The target is a PDZ domain-containing protein from Caballeronia.

Target sequence: MRQDIEVGDHLLAINVEQKYNPADKAEAIGFNVRVIVTRHDGMPVRGSTLAEDSGELTGAHGPYTTVADAIAHGESWGRHFVARILGGAV

Starting antibody Fv, with heavy (HC) and light (LC) chains each numbered sequentially: VH: EVQLVESGGVVVQPGGSLRLSCAASGFTFSNYFMSWVRQAPGKGLEWVSLITQRGSFTYYADSVKGRFTISRDNSKNSLYLQMSSLRAEDTALYYCASEKFTVGDGPYWFIDVWGKGTTVTVSS VL: DIQMTQSPSSLSASVGDRVTITCQASQVIDRELNWYQQKPGKAPKLLIYDATSLHTGVPSRFSGSGSGTDFTFTISSLQPEDIATYYCQQDYTAHITFGPGTKVDIK

All structures and binding outcomes here were computed, not measured.

## Variant 1

HC L50F, R54L and F101Y together were predicted to weaken binding greatly. Originally, HC L50 grazed target R84, HC R54 lay against target D53, and HC F101 rested on target S76 and W77. The variant could not be placed reliably, leaving the cause unclear.

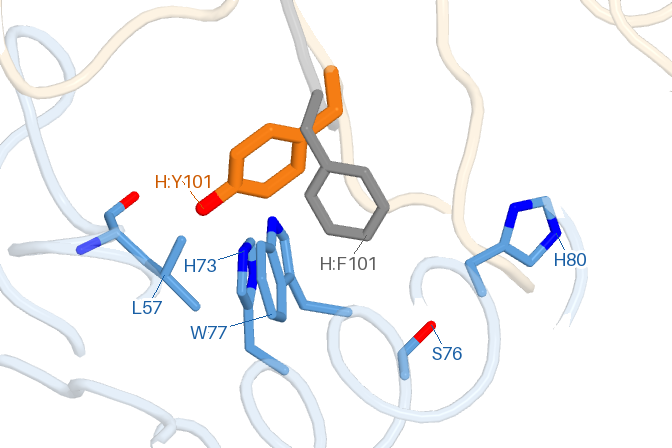
HC F101Y overlaid on the earlier pose near target H73, S76, W77 and H80, with the old side chain gray, the new one orange and target residues blue. In every panel, a dashed line is a polar contact in that particular model; a bond that most other predictions lack is treated as absent in the text.

## Variant 2

For HC F33I, the call was much stronger predicted binding. Phenylalanine had touched target F81 and I85, while isoleucine kept only I85. Nearby, HC T52 left target I85 and hydrogen-bonded to target E52. The smaller hydrophobic side chain may have let the neighboring loop settle better. This became the best design so far.

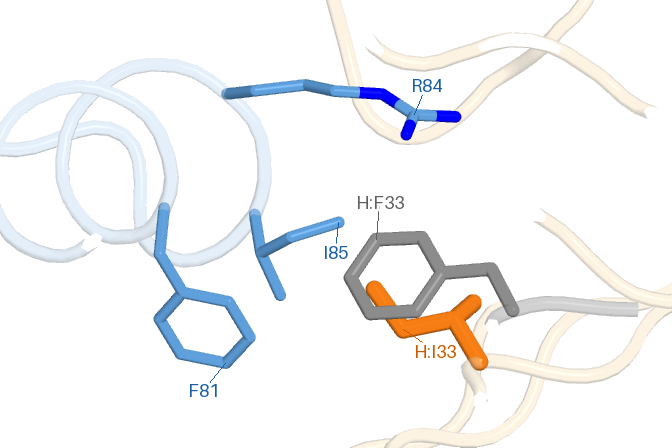
HC F33I beside target F81, R84 and I85.

## Variant 3

With HC S56G, HC F57T and LC I96W introduced, predicted affinity fell sharply. HC G56 traded serine's bonds to target E52 for a backbone bond to target T49, and HC T57 bonded to E52 instead. LC W96 found no stable contact, and the backbones of LC D91 and T93 lost their bonds to target R84, possibly the costlier change.

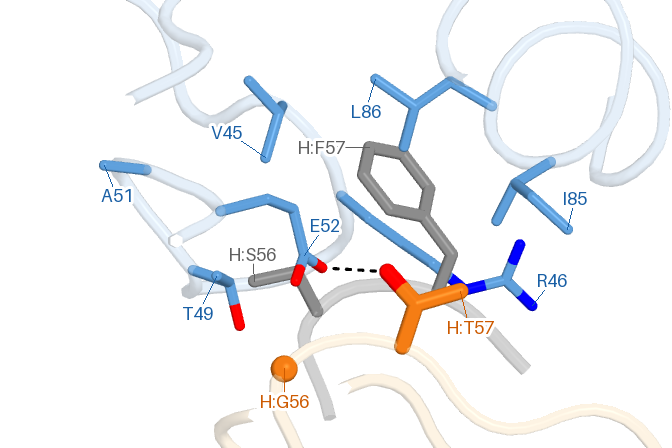
HC F57T and S56G near target R46, T49, E52 and L86.

## Variant 4

With HC E99Q, F101L and V103E in place, modelled binding was weaker than for the best design so far. Neutral HC Q99 lost the salt bridge to target R84. HC L101 gave up target H73 and W77, and HC E103 also left H73. The whole pose shifted, and no single substitution could be blamed.

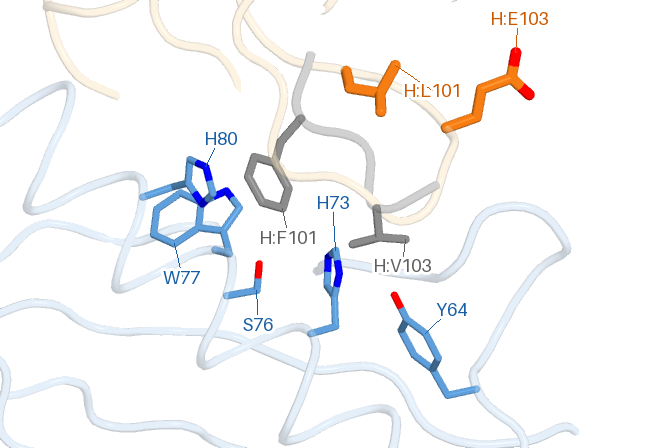
HC F101L and V103E near target H73, S76, W77 and H80.

## Variant 5

HC G55E, HC F101V and LC T93S were expected to weaken binding severely, and no trustworthy pose emerged. The backbone of HC G55 had bonded to target E52, so glutamate there may have met a like charge. Valine may also have been too short to replace HC F101 against target H73 and W77.

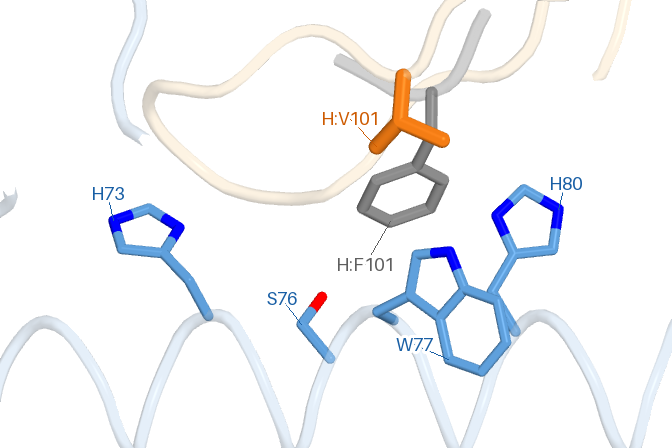
HC F101V near target H73, S76, W77 and H80.

## Variant 6

LC I96W alone drew a prediction of far weaker binding. Isoleucine had only brushed target R84, and tryptophan made no lasting contact. Yet R84 lost its salt bridge with HC E99 and its bonds to the LC D91 and T93 backbones. In this setting, the bulky ring probably disturbed the site that held the arginine.

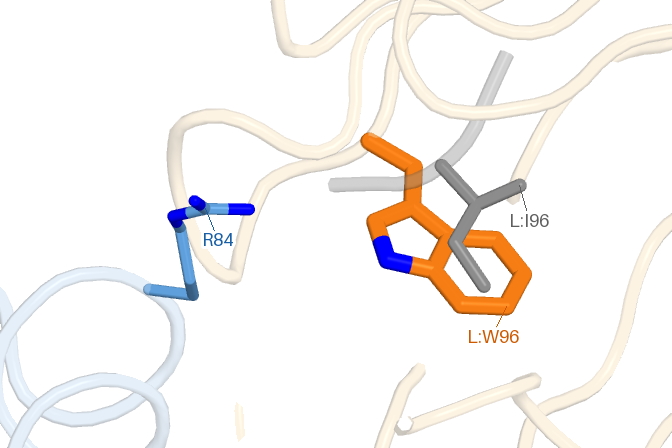
LC I96W beside target R84.

## Variant 7

With HC I33F, HC R54G and LC T93S introduced, computed affinity dropped steeply. HC F33 regained target F81, undoing the earlier favorable substitution. HC G54 kept its backbone bond to target E52 but lost the salt bridge to target D53. LC S93 still bonded to target R84, pointing suspicion toward the HC substitutions.

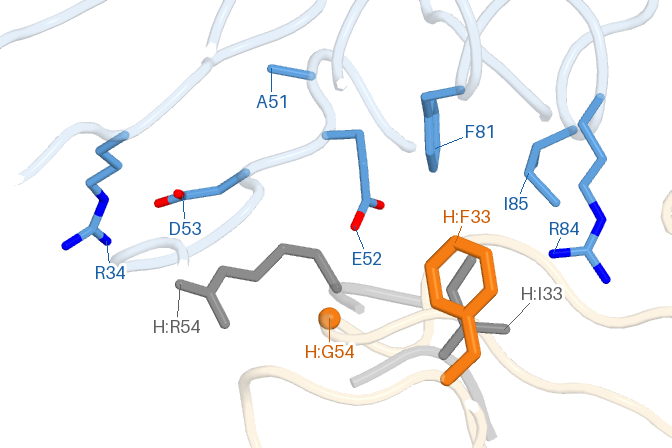
HC R54G and I33F near target E52, D53, F81 and I85.

## Variant 8

With HC F57T alone, predicted binding was weaker than for the best design so far. Phenylalanine had packed against target V45, E52 and L86, whereas threonine touched target R46 and hydrogen-bonded to E52. The backbones of HC R54 and S56 lost their own bonds to E52, so the new one apparently did not cover the losses.

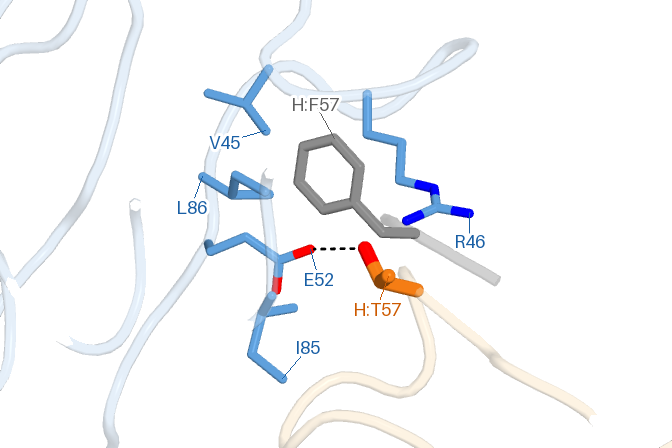
HC F57T among target V45, R46, E52 and L86.

## Variant 9

HC T52N, S56R and E99N were predicted to weaken binding greatly. HC T52 and S56 had both hydrogen-bonded to target E52, and HC E99 had paired with target R84. Disturbing both charged anchors at once may have been too much, but without a credible pose that remained a guess.

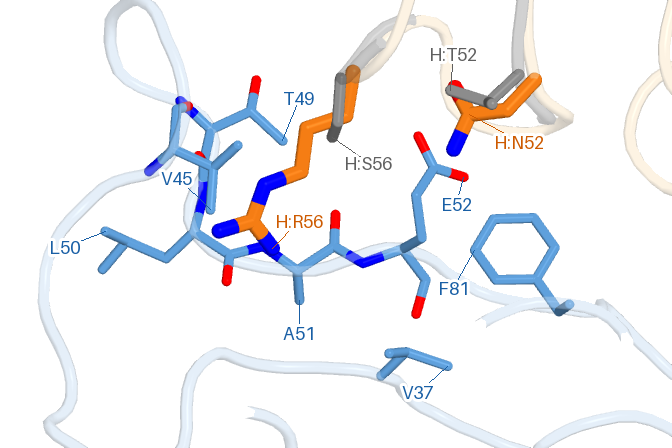
HC S56R and T52N overlaid on the earlier pose near target T49, E52 and F81.

## Variant 10

For HC S56G, F57T and Y108S, the prediction was improved binding, and all three were carried forward. The HC G56 backbone bonded to target T49. HC T57 gave up target V45 and L86, but packed against target R46 and I85 and held target E52 through both backbone and side chain.

Glycine's flexibility may have helped threonine fit, since HC F57T alone had lost ground. The pair had also appeared in variant 3, where LC I96W could explain the decline. HC position 108 had no stable contact before or after, so its share was unknown.

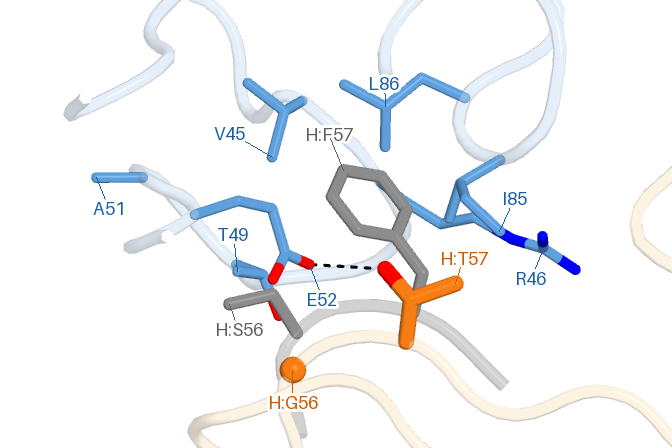
HC F57T and S56G near target R46, T49, E52 and I85.

## Variant 11

With HC T58I, HC T102V and LC D91T introduced, predicted affinity rose, giving a new best design so far. HC T58 had only skimmed target R46, and neither new HC residue held a target contact. LC T91 kept the backbone bond to target R84, which needed no acidic side chain. The contacts did not explain the gain.

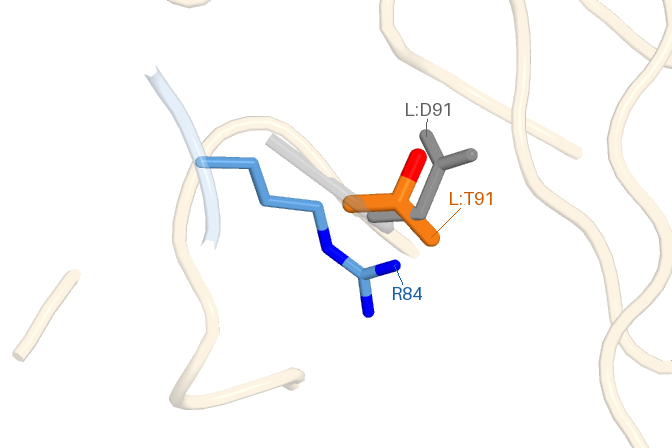
LC D91T beside target R84.

## Variant 12

With HC N31G, R54A and G56A in place, modelled binding was weaker than for the best design so far. HC G31 lost the hydrogen bond to the target E56 backbone, and HC A54 lost the salt bridge to target D53. HC A56 packed against target T49 and E52 but dropped glycine's bond to T49. Light packing seemed a poor exchange for these polar interactions.

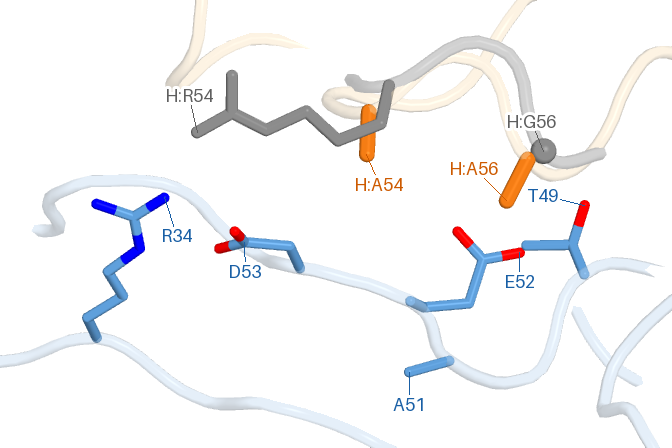
HC G56A and R54A near target T49, E52 and D53.

## Variant 13

HC G104N, HC I111M and LC I96W were expected to leave binding about unchanged, and were not kept. Neither HC position engaged the target, and LC W96 just reached target I85. LC D30 and E32 gained salt bridges to target R84, perhaps offsetting the loss of HC I33 packing on target F81 and I85. Tryptophan's cost therefore appeared to depend on its surroundings.

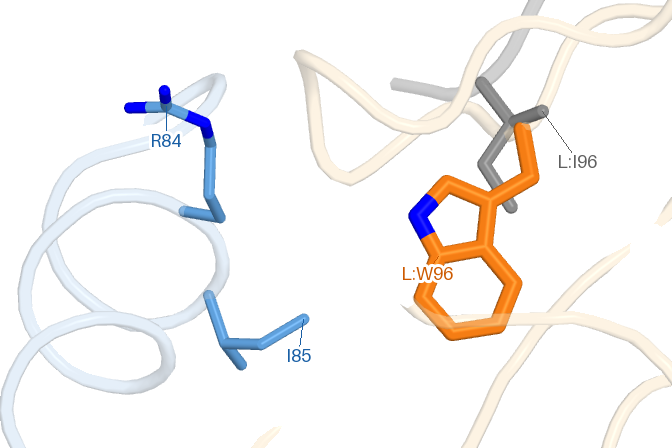
LC I96W near target R84 and I85.

## Variant 14

For HC T52P, LC T91L and LC A94Q, the call was much weaker predicted binding, with no dependable pose. Proline lacked the hydroxyl that HC T52 could offer target E52. LC T91 and A94 had held target R84 through their backbones, and larger side chains may have crowded that loop.

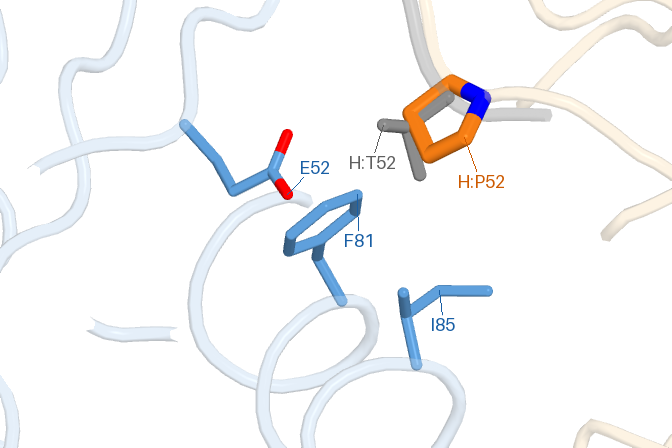
HC T52P overlaid on the earlier pose near target E52, F81 and I85.

## Variant 15

With HC N31S, I33Q and L50Y introduced, computed affinity fell sharply and the placement became uncertain. HC N31 had bonded to the target E56 backbone, while HC I33 had covered target F81 and I85. Polar glutamine plausibly suited that greasy patch poorly, and tyrosine added bulk where HC L50 had grazed target R84 and I85.

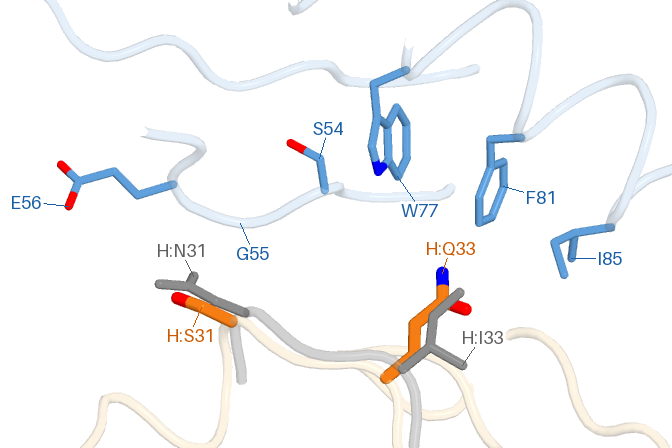
HC N31S and I33Q overlaid on the earlier pose near target E56, F81 and I85.

## Variant 16

With HC L50F, G56Y and F101Y in place, predicted binding was weaker than for the best design so far. HC Y101 kept its packing and added hydrogen bonds to target S76 and H80. However, HC Y56 lost the backbone bond to target T49, and HC F50 moved onto target I85 as HC I33 lost both F81 and I85. Crowding may have outweighed the new bonds.

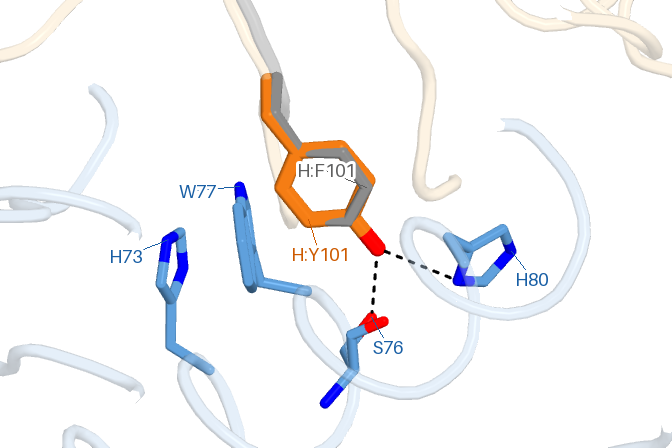
HC F101Y beside target H73, S76, W77 and H80.

## What the predictions favor

Variant 11 was the best overall, with far stronger predicted binding than the start. It carried HC F33I, S56G, F57T, T58I, T102V and Y108S, plus LC D91T.

Final sequences: VH: EVQLVESGGVVVQPGGSLRLSCAASGFTFSNYIMSWVRQAPGKGLEWVSLITQRGGTIYYADSVKGRFTISRDNSKNSLYLQMSSLRAEDTALYYCASEKFVVGDGPSWFIDVWGKGTTVTVSS VL: DIQMTQSPSSLSASVGDRVTITCQASQVIDRELNWYQQKPGKAPKLLIYDATSLHTGVPSRFSGSGSGTDFTFTISSLQPEDIATYYCQQTYTAHITFGPGTKVDIK

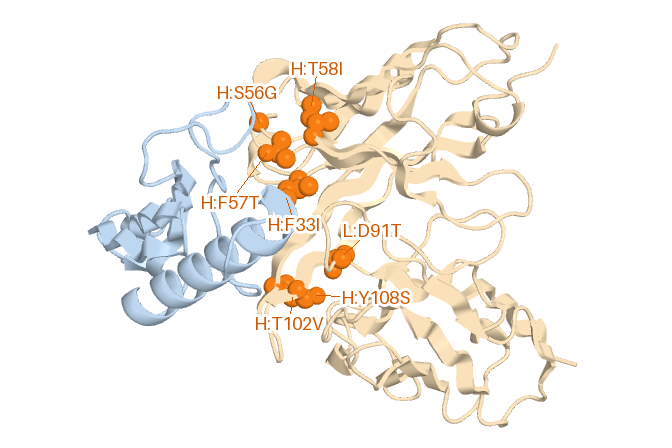
The final complex, with the target pale blue, the binder pale orange and side chains that differ from the start as orange spheres.

On the target's helical surface, the predictions favored a compact hydrophobic residue at HC 33 against F81 and I85, the only gain traced to a single substitution. Aromatic HC F101 and W109 covered target W77 and H80. Target R84 was held by acidic HC E99 and the backbones of LC 91, 93 and 94.

The target's loops called for polar partners: threonines at HC 52 and 57 for E52, arginine at HC 54 for D53, asparagine at HC 31 for the E56 backbone, and tyrosine at HC 59 for R46. HC T57 was favored only in combination with HC G56 and S108.

The predictions argued for caution with aromatics at HC 50, tryptophan at LC 96, aliphatic replacements for HC F101, and removing either the HC E99 or R54 salt bridge, though most of these were tried only alongside other substitutions.